# Reading an antibody interface on the Era KH domain

The binder covers a surface of helices, strands and loops on the type-2 KH domain of the GTPase Era from Thermosipho melanesiensis. Binding effects are predictions drawn from modelled interfaces, so neither structures nor outcomes are measured.

Target sequence: TYEEIPHSVAVIVEEIKERDNGILYIRANIYVDRNSQKGIIIGNKGTMIKKIGQNARQEIEYLVGGKVFLDLHVKVKR

Starting antibody Fv: VH: QVQLVQSGAEVKKPGASVKVSCKASGYTFEWSFSHWVRQAPGQGLEWMGEILVMLGTPNYNEKFKSRVTMTRDTSTSTVYMELSSLRSEDTAVYYCARSPISGPLDLWGQGTTVTVSS VL: DIQMTQSPSSLSASVGDRVTITCRASQGDILDVAWYQQKPGKAPKLLIYSGDALDTGVPSRFSGSGSGTDFTFTISSLQPEDIATYYCQQYSELPWTFGQGTKLEIK

The two are predicted to dock like this:
């Protein structure tokens, strides 16, 4: 299994909204340089991106001090 | 608006197959998981599997793996669940639902009743 | 597979009462637990995710708590429209699994 994220990956938060209950909605893009890197980040049947999302949400929650709703996409940088 | 709309009720004989559709609107369809959950009369909820929409390859609950096929059509924003070799115990309401990549089932379809009777 | 065990299976309470439902996971260190409300003839509706986060539009009388294997769902002051069956669910590991449900009735 591969747990490694390439160093050429950039994560950009595109949107932060406060929901009516005070919880933050966060939309984030993982930018990669090439389509081949996109496949690595997504992984077999989406298993890698699911793990990345779980870890990212936990780290974001630690930083903001509260629960979030994380909406995660992967895109190729031009 | 953000919604999931499912196909109508089905009545089937044992041994037949059923294919239920679920049309999504109002959200970024390809960057979500679509799930199927069923509920037999008077019973609880049972997760059948998921499909990452952009890939089109599913993860099935082992209980259903030999009889279920989940597919999607990105051009119509529709997901499908087909259950074959139907038995009377497959009588249930079948729900589609979506989740973000790492999140809960935050949107549900209205449900499709499938009745299997001889 | 992670089994989710809900208690009680049914509950009858009066308007204004505090209602508590519990859910136990068969394996430890689960963080991703959701609670759903299902009214008769309707699809389930997400109320709480990540153990204690309210979904948008959900009234503040609903709350969740817990971690590890023990999770609690509370309605602080029961309203007539809260008649429903409530389900816990873990979404930490495949296959995703639900508790068996708690049917809530009002006296």
């Amino acid at each position: 299994t591969y747990e490694e994220i390439p160093h050429s990956v950039a994560v950009i938060v595109e949107e932060i909204k406060e929901r009516d209950n005070g919880i933050l909605y966060i939309r984030a893009n993982i930018y990669v340089d090439r389509n081949s890197q996109k496949g690595i980040i997504i992984g077999n049947k989406g298993t890698m991106i699911k793990k990345i999302g779980q870890n990212a949400r936990q780290e974001i929650e630690y930083l903001v001090g509260g629960k979030v709703f994380l909406d995660l996409h992967v895109k190729v940088k031009r | 608006q953000v919604q999931l709309v499912q196909s109508g009720a089905e009545v089937k004989k044992p041994g037949a197959s059923v294919k239920v559709s679920c049309k999504a609107s109002g959200y970024t369809f390809e960057w979500s998981f679509s799930h199927w959950v069923r509920q037999a009369p008077g019973q609880g909820l049972e997760w059948m599997g998921e499909i990452l929409v952009m890939l089109g390859t599913p993860n099935y609950n082992e209980k259903f793996k030999s009889r279920v096929t989940m597919t999607r059509d990105t051009s119509t924003s529709t997901v499908y669940m087909e259950l074959s070799s139907l038995r009377s115990e497959d009588t249930a309401v079948y729900y589609c639902a979506r989740s973000p990549i790492s999140g809960p089932l935050d949107l549900w379809g209205q449900g499709t009743t499938v009745t299997v009777s001889s | 597979d992670i089994q989710m065990t809900q208690s009680p299976s049914s509950l009858s309470a009066s308007v204004g009462d505090r209602v508590t439902i519990t859910c136990r996971a068969s394996q430890g260190d689960i963080l991703d637990v959701a609670w759903y409300q299902q009214k008769p003839g309707k699809a389930p509706k997400l109320l709480i995710y990540s153990g204690d986060a309210l979904d948008t539009g959900v009234p503040s009388r609903f709350s969740g708590s817990g971690s590890g294997t023990d999770f609690t769902f509370t309605i602080s002051s029961l309203q007539p429209e809260d008649i429903a069956t409530y389900y816990c669910q873990q979404y930490s590991e495949l296959p995703w699994t639900f508790g068996q449900g708690t049917k809530l009735e009002i006296k």

Numbering runs sequentially along each chain. Each candidate is built on and compared with the current lead, initially the starting design.

## Heavy Phe33Thr/light Tyr91Ala

Problem: What do these swaps do to the predicted strength of the complex?

Solution: They weaken it greatly. In the lead, heavy Phe33 rests against target Lys50 and light Tyr91 grazes target Gln54. Removing both rings may leave gaps, but the candidate cannot be placed reliably, so its contacts are unknown.

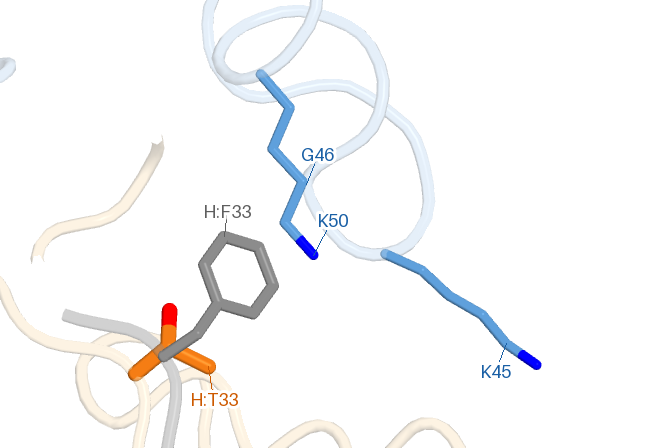
Heavy Phe33Thr near target Lys45, Gly46 and Lys50, with the old side chain gray, the new one orange and target residues blue. Dashes in these pictures mark polar contacts in a single prediction; the text goes by what most predictions agree on, which may be fewer bonds.

## Heavy Ile101Val/light Leu31Tyr/light Asp52Gly

Problem: Do these swaps help or harm predicted binding?

Solution: They harm it badly. Heavy Ile101, in CDR-H3, meets target Ile49 and Leu72, while light Leu31 touches target Gln58 and light Asp52 pairs with target Lys67. No dependable pose emerges, though reduced hydrophobic contact and the missing charge are plausible causes.

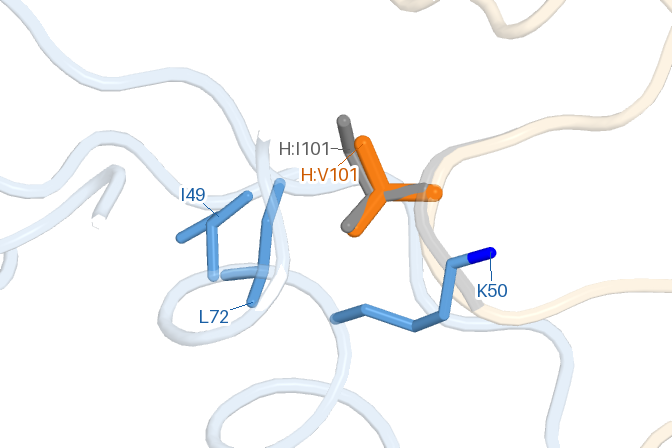
Heavy Ile101Val beside target Ile49, Lys50 and Leu72.

## Light Asp52Gly/light Ser92Arg

Problem: Is this candidate a predicted improvement?

Solution: No, a regression, with an uncertain pose. Glycine again cannot form the salt bridge to target Lys67. Light Ser92 only brushes target Gln54, and arginine there may bring unwelcome positive charge to a basic helix.

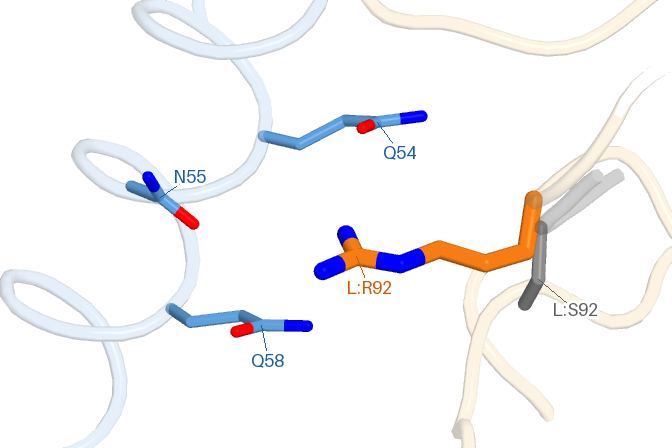
Light Ser92Arg beside target Gln54, Asn55 and Gln58.

## Heavy Ser102Gly/light Ser50Asp/light Thr56Ala

Problem: How does the modelled strength of the complex change?

Solution: It falls. Heavy Ser102 lies against target Gly53 and Gln54, light Ser50 makes a backbone hydrogen bond with target Lys67, and light Thr56 bonds to target Asp20. Losing hydroxyls could matter, but the new arrangement is unresolved.

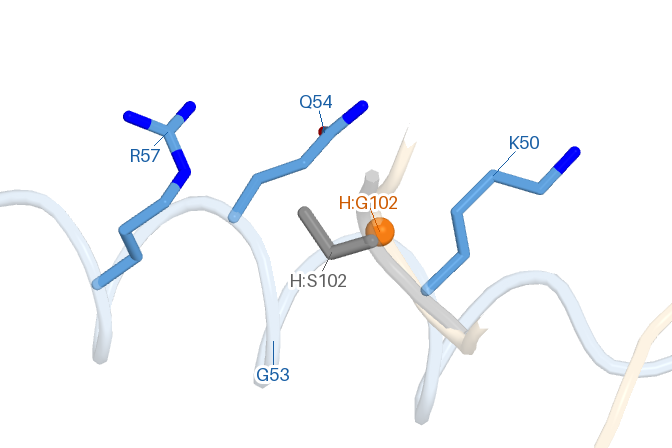
Heavy Ser102Gly near target Lys50, Gly53, Gln54 and Arg57.

## Heavy Asn59Trp/light Asp32Thr

Problem: Is binding expected to gain or suffer?

Solution: It suffers heavily, and no trustworthy pose is found. Tryptophan may crowd the target's Lys45 loop, which heavy Asn59 touches. Neutral threonine cannot reproduce the salt bridge from light Asp32 to target Arg57.

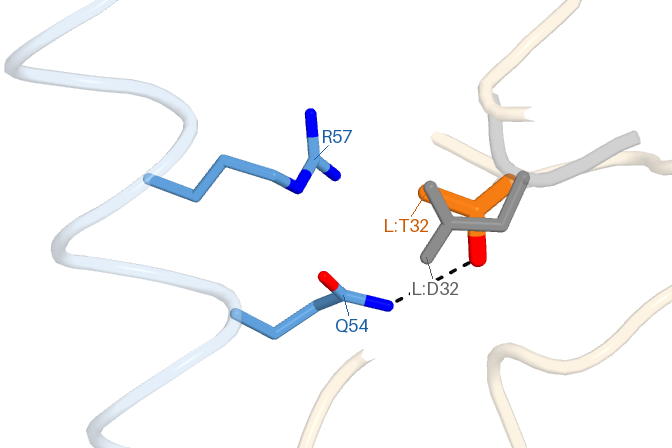
Light Asp32Thr beside target Gln54 and Arg57.

## Light Tyr49Phe/light Leu54Phe/light Leu94Tyr

Problem: Does this candidate improve computed binding?

Solution: No, it is a large regression. Light Tyr49, a framework residue, leans on target Phe69, light Leu54 makes a backbone hydrogen bond with target Asn21, and light Leu94 skims target Lys50. With the candidate's placement uncertain, these contacts do not explain the loss.

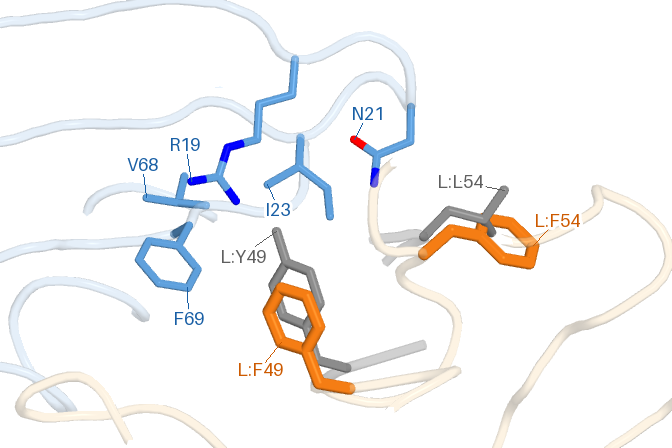
Light Tyr49Phe/light Leu54Phe near target Arg19, Asn21 and Phe69.

## Heavy Phe33Lys/light Ser50Arg/light Thr56Arg

Problem: What happens to the predicted strength of the complex?

Solution: It drops sharply, with no reliable pose. The replaced residues face target Lys50, Lys67 and Asp20, respectively. Every swap adds positive charge, so repulsion from the target's lysines is a reasonable suspect.

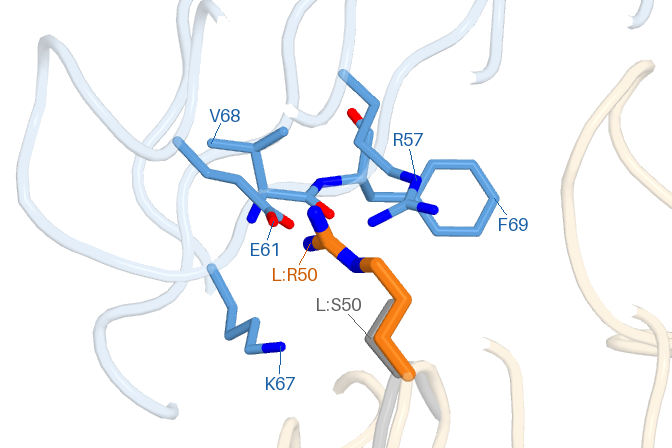
Light Ser50Arg, laid onto the lead's pose, near target Arg57, Glu61 and Lys67.

## Heavy Leu52Phe/heavy Gly56Ala/light Asp29Ile

Problem: Do these swaps help or harm modelled binding?

Solution: They harm it severely, leaving the pose unsettled. Heavy Leu52 grazes target Ile42 and Gly46, while the other positions lack steady target contact. Crowding or altered loop shape is possible, but the contacts offer little explanation.

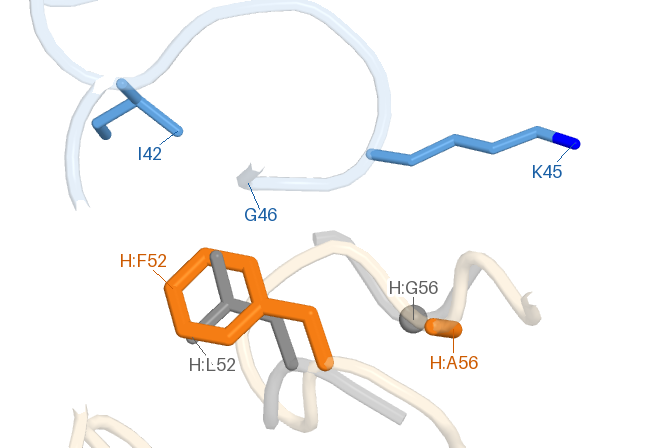
Heavy Leu52Phe/heavy Gly56Ala near target Ile42, Lys45 and Gly46.

## Heavy Pro104Phe/light Ala53Tyr

Problem: Is this candidate expected to bind better?

Solution: No, much worse, and it has no convincing placement. Heavy Pro104 brushes target Phe69, and light Ala53 sits against target Lys67. Rings may be too large here, and losing proline may loosen CDR-H3.

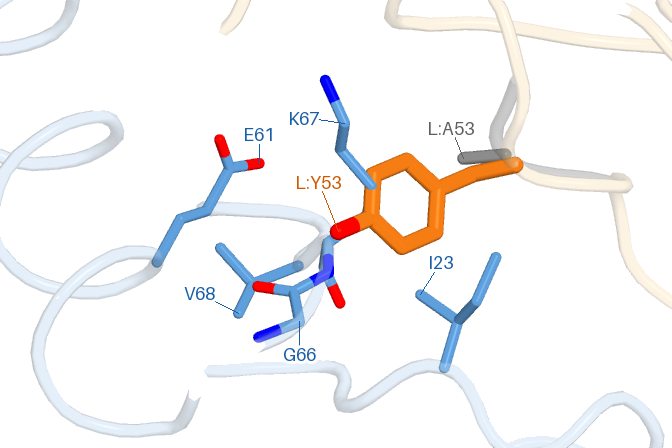
Light Ala53Tyr, laid onto the lead's pose, near target Glu61, Lys67 and Val68.

## Heavy Asn59Glu/light Ser92Leu

Problem: What do these swaps do to computed binding strength?

Solution: They weaken it greatly, and the pose is uncertain. Heavy Asn59 touches target Lys45 and light Ser92 skims target Gln54. Glutamate near lysine looks attractive, so charge does not explain this result. Both positions may prefer shorter side chains.

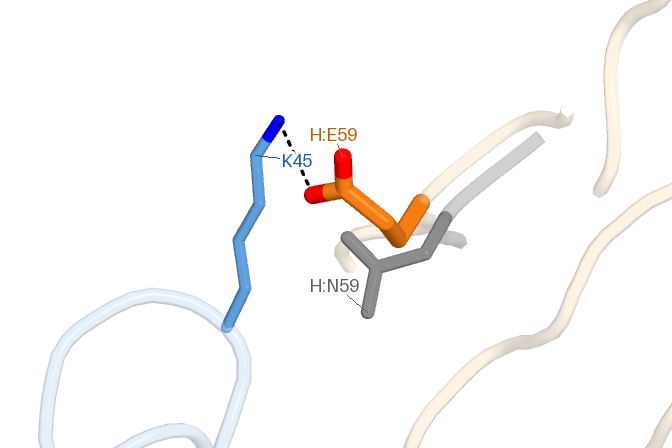
Heavy Asn59Glu beside target Lys45.

## Heavy Leu55Thr/heavy Pro58Thr

Problem: Do these swaps help or harm predicted binding?

Solution: They help, and this candidate becomes the current lead. Heavy Thr55 keeps leucine's contact with target Ile42 but gives up target Lys45, which heavy Thr58 grazes just as proline does.

Elsewhere, heavy Thr57 now meets target Lys45 and heavy Ser102 hydrogen-bonds to target Arg57. Heavy Trp31 loses target Lys38, and heavy Met54 loses target Ile42. The gain may reflect CDR-H2 settling differently, though neither swap is tested alone.

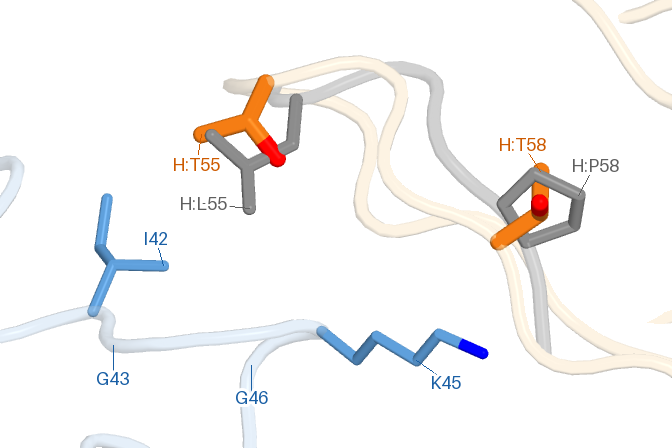
Heavy Leu55Thr/heavy Pro58Thr near target Ile42, Lys45 and Gly46.

## Heavy Thr28Asp/heavy Leu52Tyr/light Asp55Gln

Problem: Does this candidate improve modelled binding?

Solution: No, it is a major regression with no dependable pose. Heavy Thr28 touches target His73, and heavy Leu52, near target Ile42, again receives a ring. Light Asp55 forms a salt bridge with target Arg19 that glutamine cannot keep, a possible contributor.

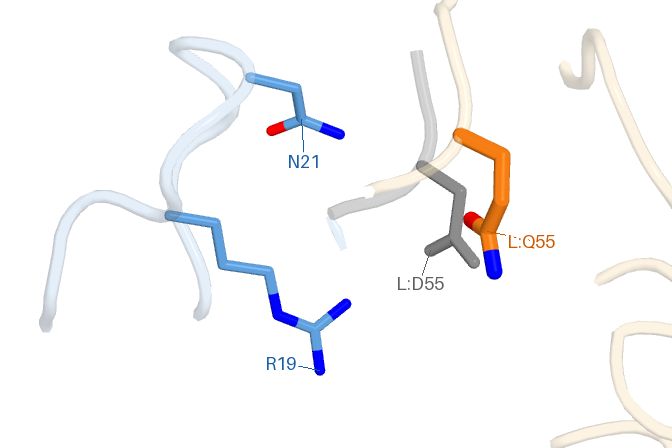
Light Asp55Gln beside target Arg19 and Asn21.

## Heavy Leu52Met/heavy Ser102Gly/light Leu54His

Problem: How does the predicted strength of the complex respond?

Solution: It weakens. Heavy Met52 contacts target Ile42 more fully, and light His54 keeps the backbone bond with target Asn21. Heavy Gly102, however, loses serine's hydrogen bond to target Arg57 and only skims the helix.

Light Ser50 gains a bond to target Arg57, while heavy Pro104 loses contact with target Phe69. A looser CDR-H3 fit may outweigh the gains.

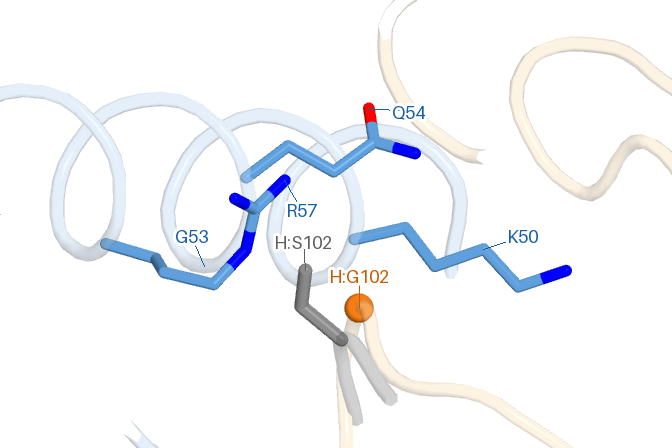
Heavy Ser102Gly near target Lys50, Gly53, Gln54 and Arg57.

## Heavy Thr55Asp/heavy Ser102Ala/light Asp32Glu

Problem: Is binding expected to benefit or suffer?

Solution: It benefits, and all these swaps enter the current lead. Heavy Asp55 still touches target Ile42, and the longer light Glu32 retains the salt bridge to target Arg57. Heavy Ala102 gives up the hydrogen bond to that arginine but nestles against target Gly53 and Gln54, so the bond appears dispensable. Added negative charge may suit the nearby target lysines, although no new salt bridge appears.

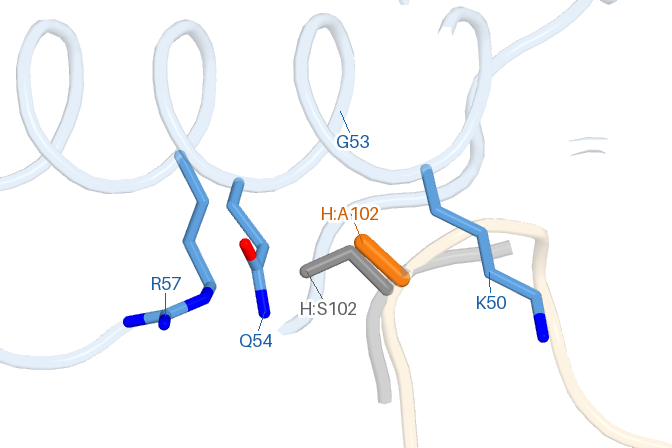
Heavy Ser102Ala near target Lys50, Gly53, Gln54 and Arg57.

## Heavy Ala102Ser/light Leu31Asp

Problem: Does this candidate represent a predicted improvement?

Solution: Yes, and it takes over as the current lead. The restored heavy Ser102 keeps contact with target Gly53 but not Gln54. Light Leu31 has no steady partner by now, whereas aspartate just reaches target Arg57. Charge attraction is plausible, but the contact is faint and neither swap is isolated.

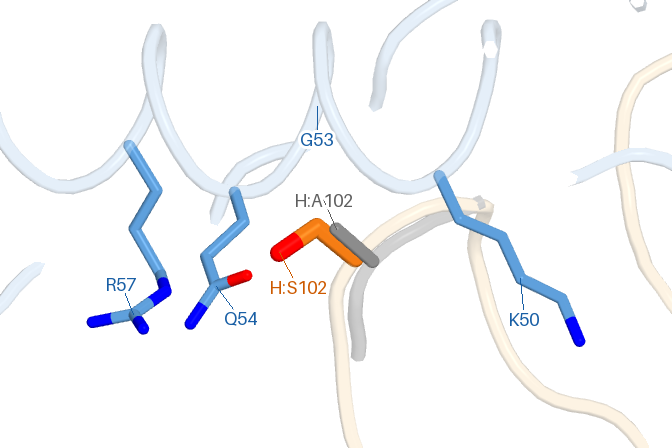
Heavy Ala102Ser near target Lys50, Gly53, Gln54 and Arg57.

## Heavy Phe33Gln/heavy Met54Arg

Problem: What do these swaps do to modelled binding strength?

Solution: They reduce it steeply, and the candidate cannot be placed with confidence. Glutamine removes the ring lying against target Lys50. Heavy Met54 grazes target Lys38, which may repel an arginine.

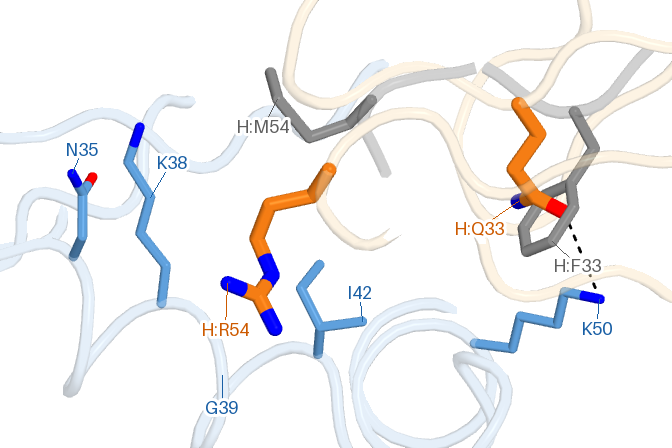
Heavy Met54Arg/heavy Phe33Gln near target Lys38, Ile42 and Lys50.

## Heavy Val53Pro/heavy Gly103Gln/light Ser50His

Problem: Do these swaps help or harm computed binding?

Solution: They help, and all are carried forward. Heavy Gln103 reaches target Phe69 and Leu70 from a position where glycine makes no steady contact. Light His50 keeps serine's contacts with target Lys67, and also lies against and hydrogen-bonds to target Arg57. Heavy Pro53, like valine, has no steady partner.

Heavy Met54 now rests on target Lys38, and heavy Ser102 gains target Gln54 and a bond to the target Lys50 backbone. Light Tyr49 loses target Val68. Fuller coverage probably contributes, though the credit cannot be divided.

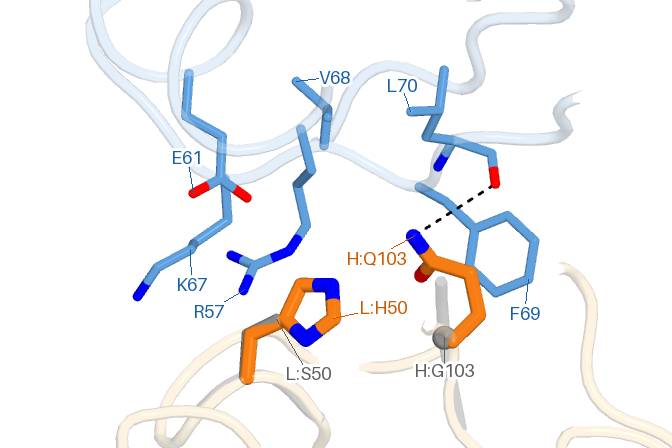
Light Ser50His/heavy Gly103Gln near target Arg57, Lys67, Phe69 and Leu70.

## The resulting design

This last candidate is the best overall, with a confidently modelled interface and far better predicted binding than the start. It carries heavy Val53Pro/Leu55Asp/Pro58Thr/Gly103Gln and light Leu31Asp/Asp32Glu/Ser50His.

Final sequence: VH: QVQLVQSGAEVKKPGASVKVSCKASGYTFEWSFSHWVRQAPGQGLEWMGEILPMDGTTNYNEKFKSRVTMTRDTSTSTVYMELSSLRSEDTAVYYCARSPISQPLDLWGQGTTVTVSS VL: DIQMTQSPSSLSASVGDRVTITCRASQGDIDEVAWYQQKPGKAPKLLIYHGDALDTGVPSRFSGSGSGTDFTFTISSLQPEDIATYYCQQYSELPWTFGQGTKLEIK

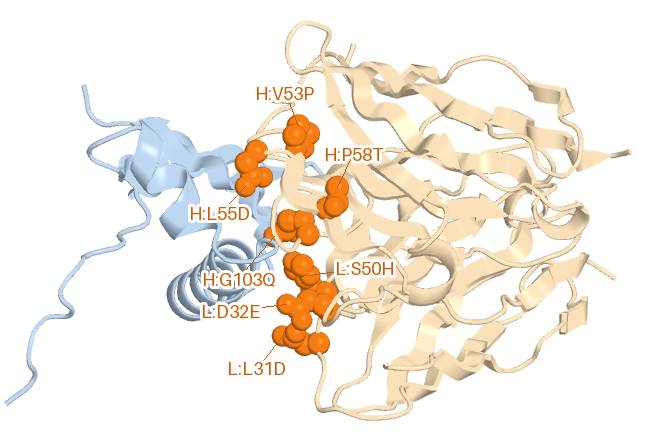
The whole final complex, with the target pale blue, the binder pale orange and side chains that differ from the start as orange spheres.

## What this target wants

The predictions favor acidic partners for the target's basic residues: light Asp31 and Glu32 for Arg57, light Asp52 for Lys67, light Asp55 for Arg19, and heavy Glu50 for Lys50.

They also favor hydrophobic cover. Heavy Trp31 spans target Lys38, Ile42, His73 and Val74, heavy Phe33 lies on target Lys50, and heavy Ile101 meets target Ile49. Heavy Pro100, Gln103 and Pro104 join light Tyr49 around target Phe69.

Polar residues complete the modelled fit: light His50 at target Arg57, heavy Asn59 at the target Lys45 backbone, and light Thr56 at target Asp20. At heavy 102, serine or alanine appears preferable to glycine.

The predictions discourage removing salt bridges, replacing heavy Phe33, adding positive charge, or putting rings at heavy 52, 59 and 104 or light 53. Because every candidate combines swaps, these single-position preferences remain inferences.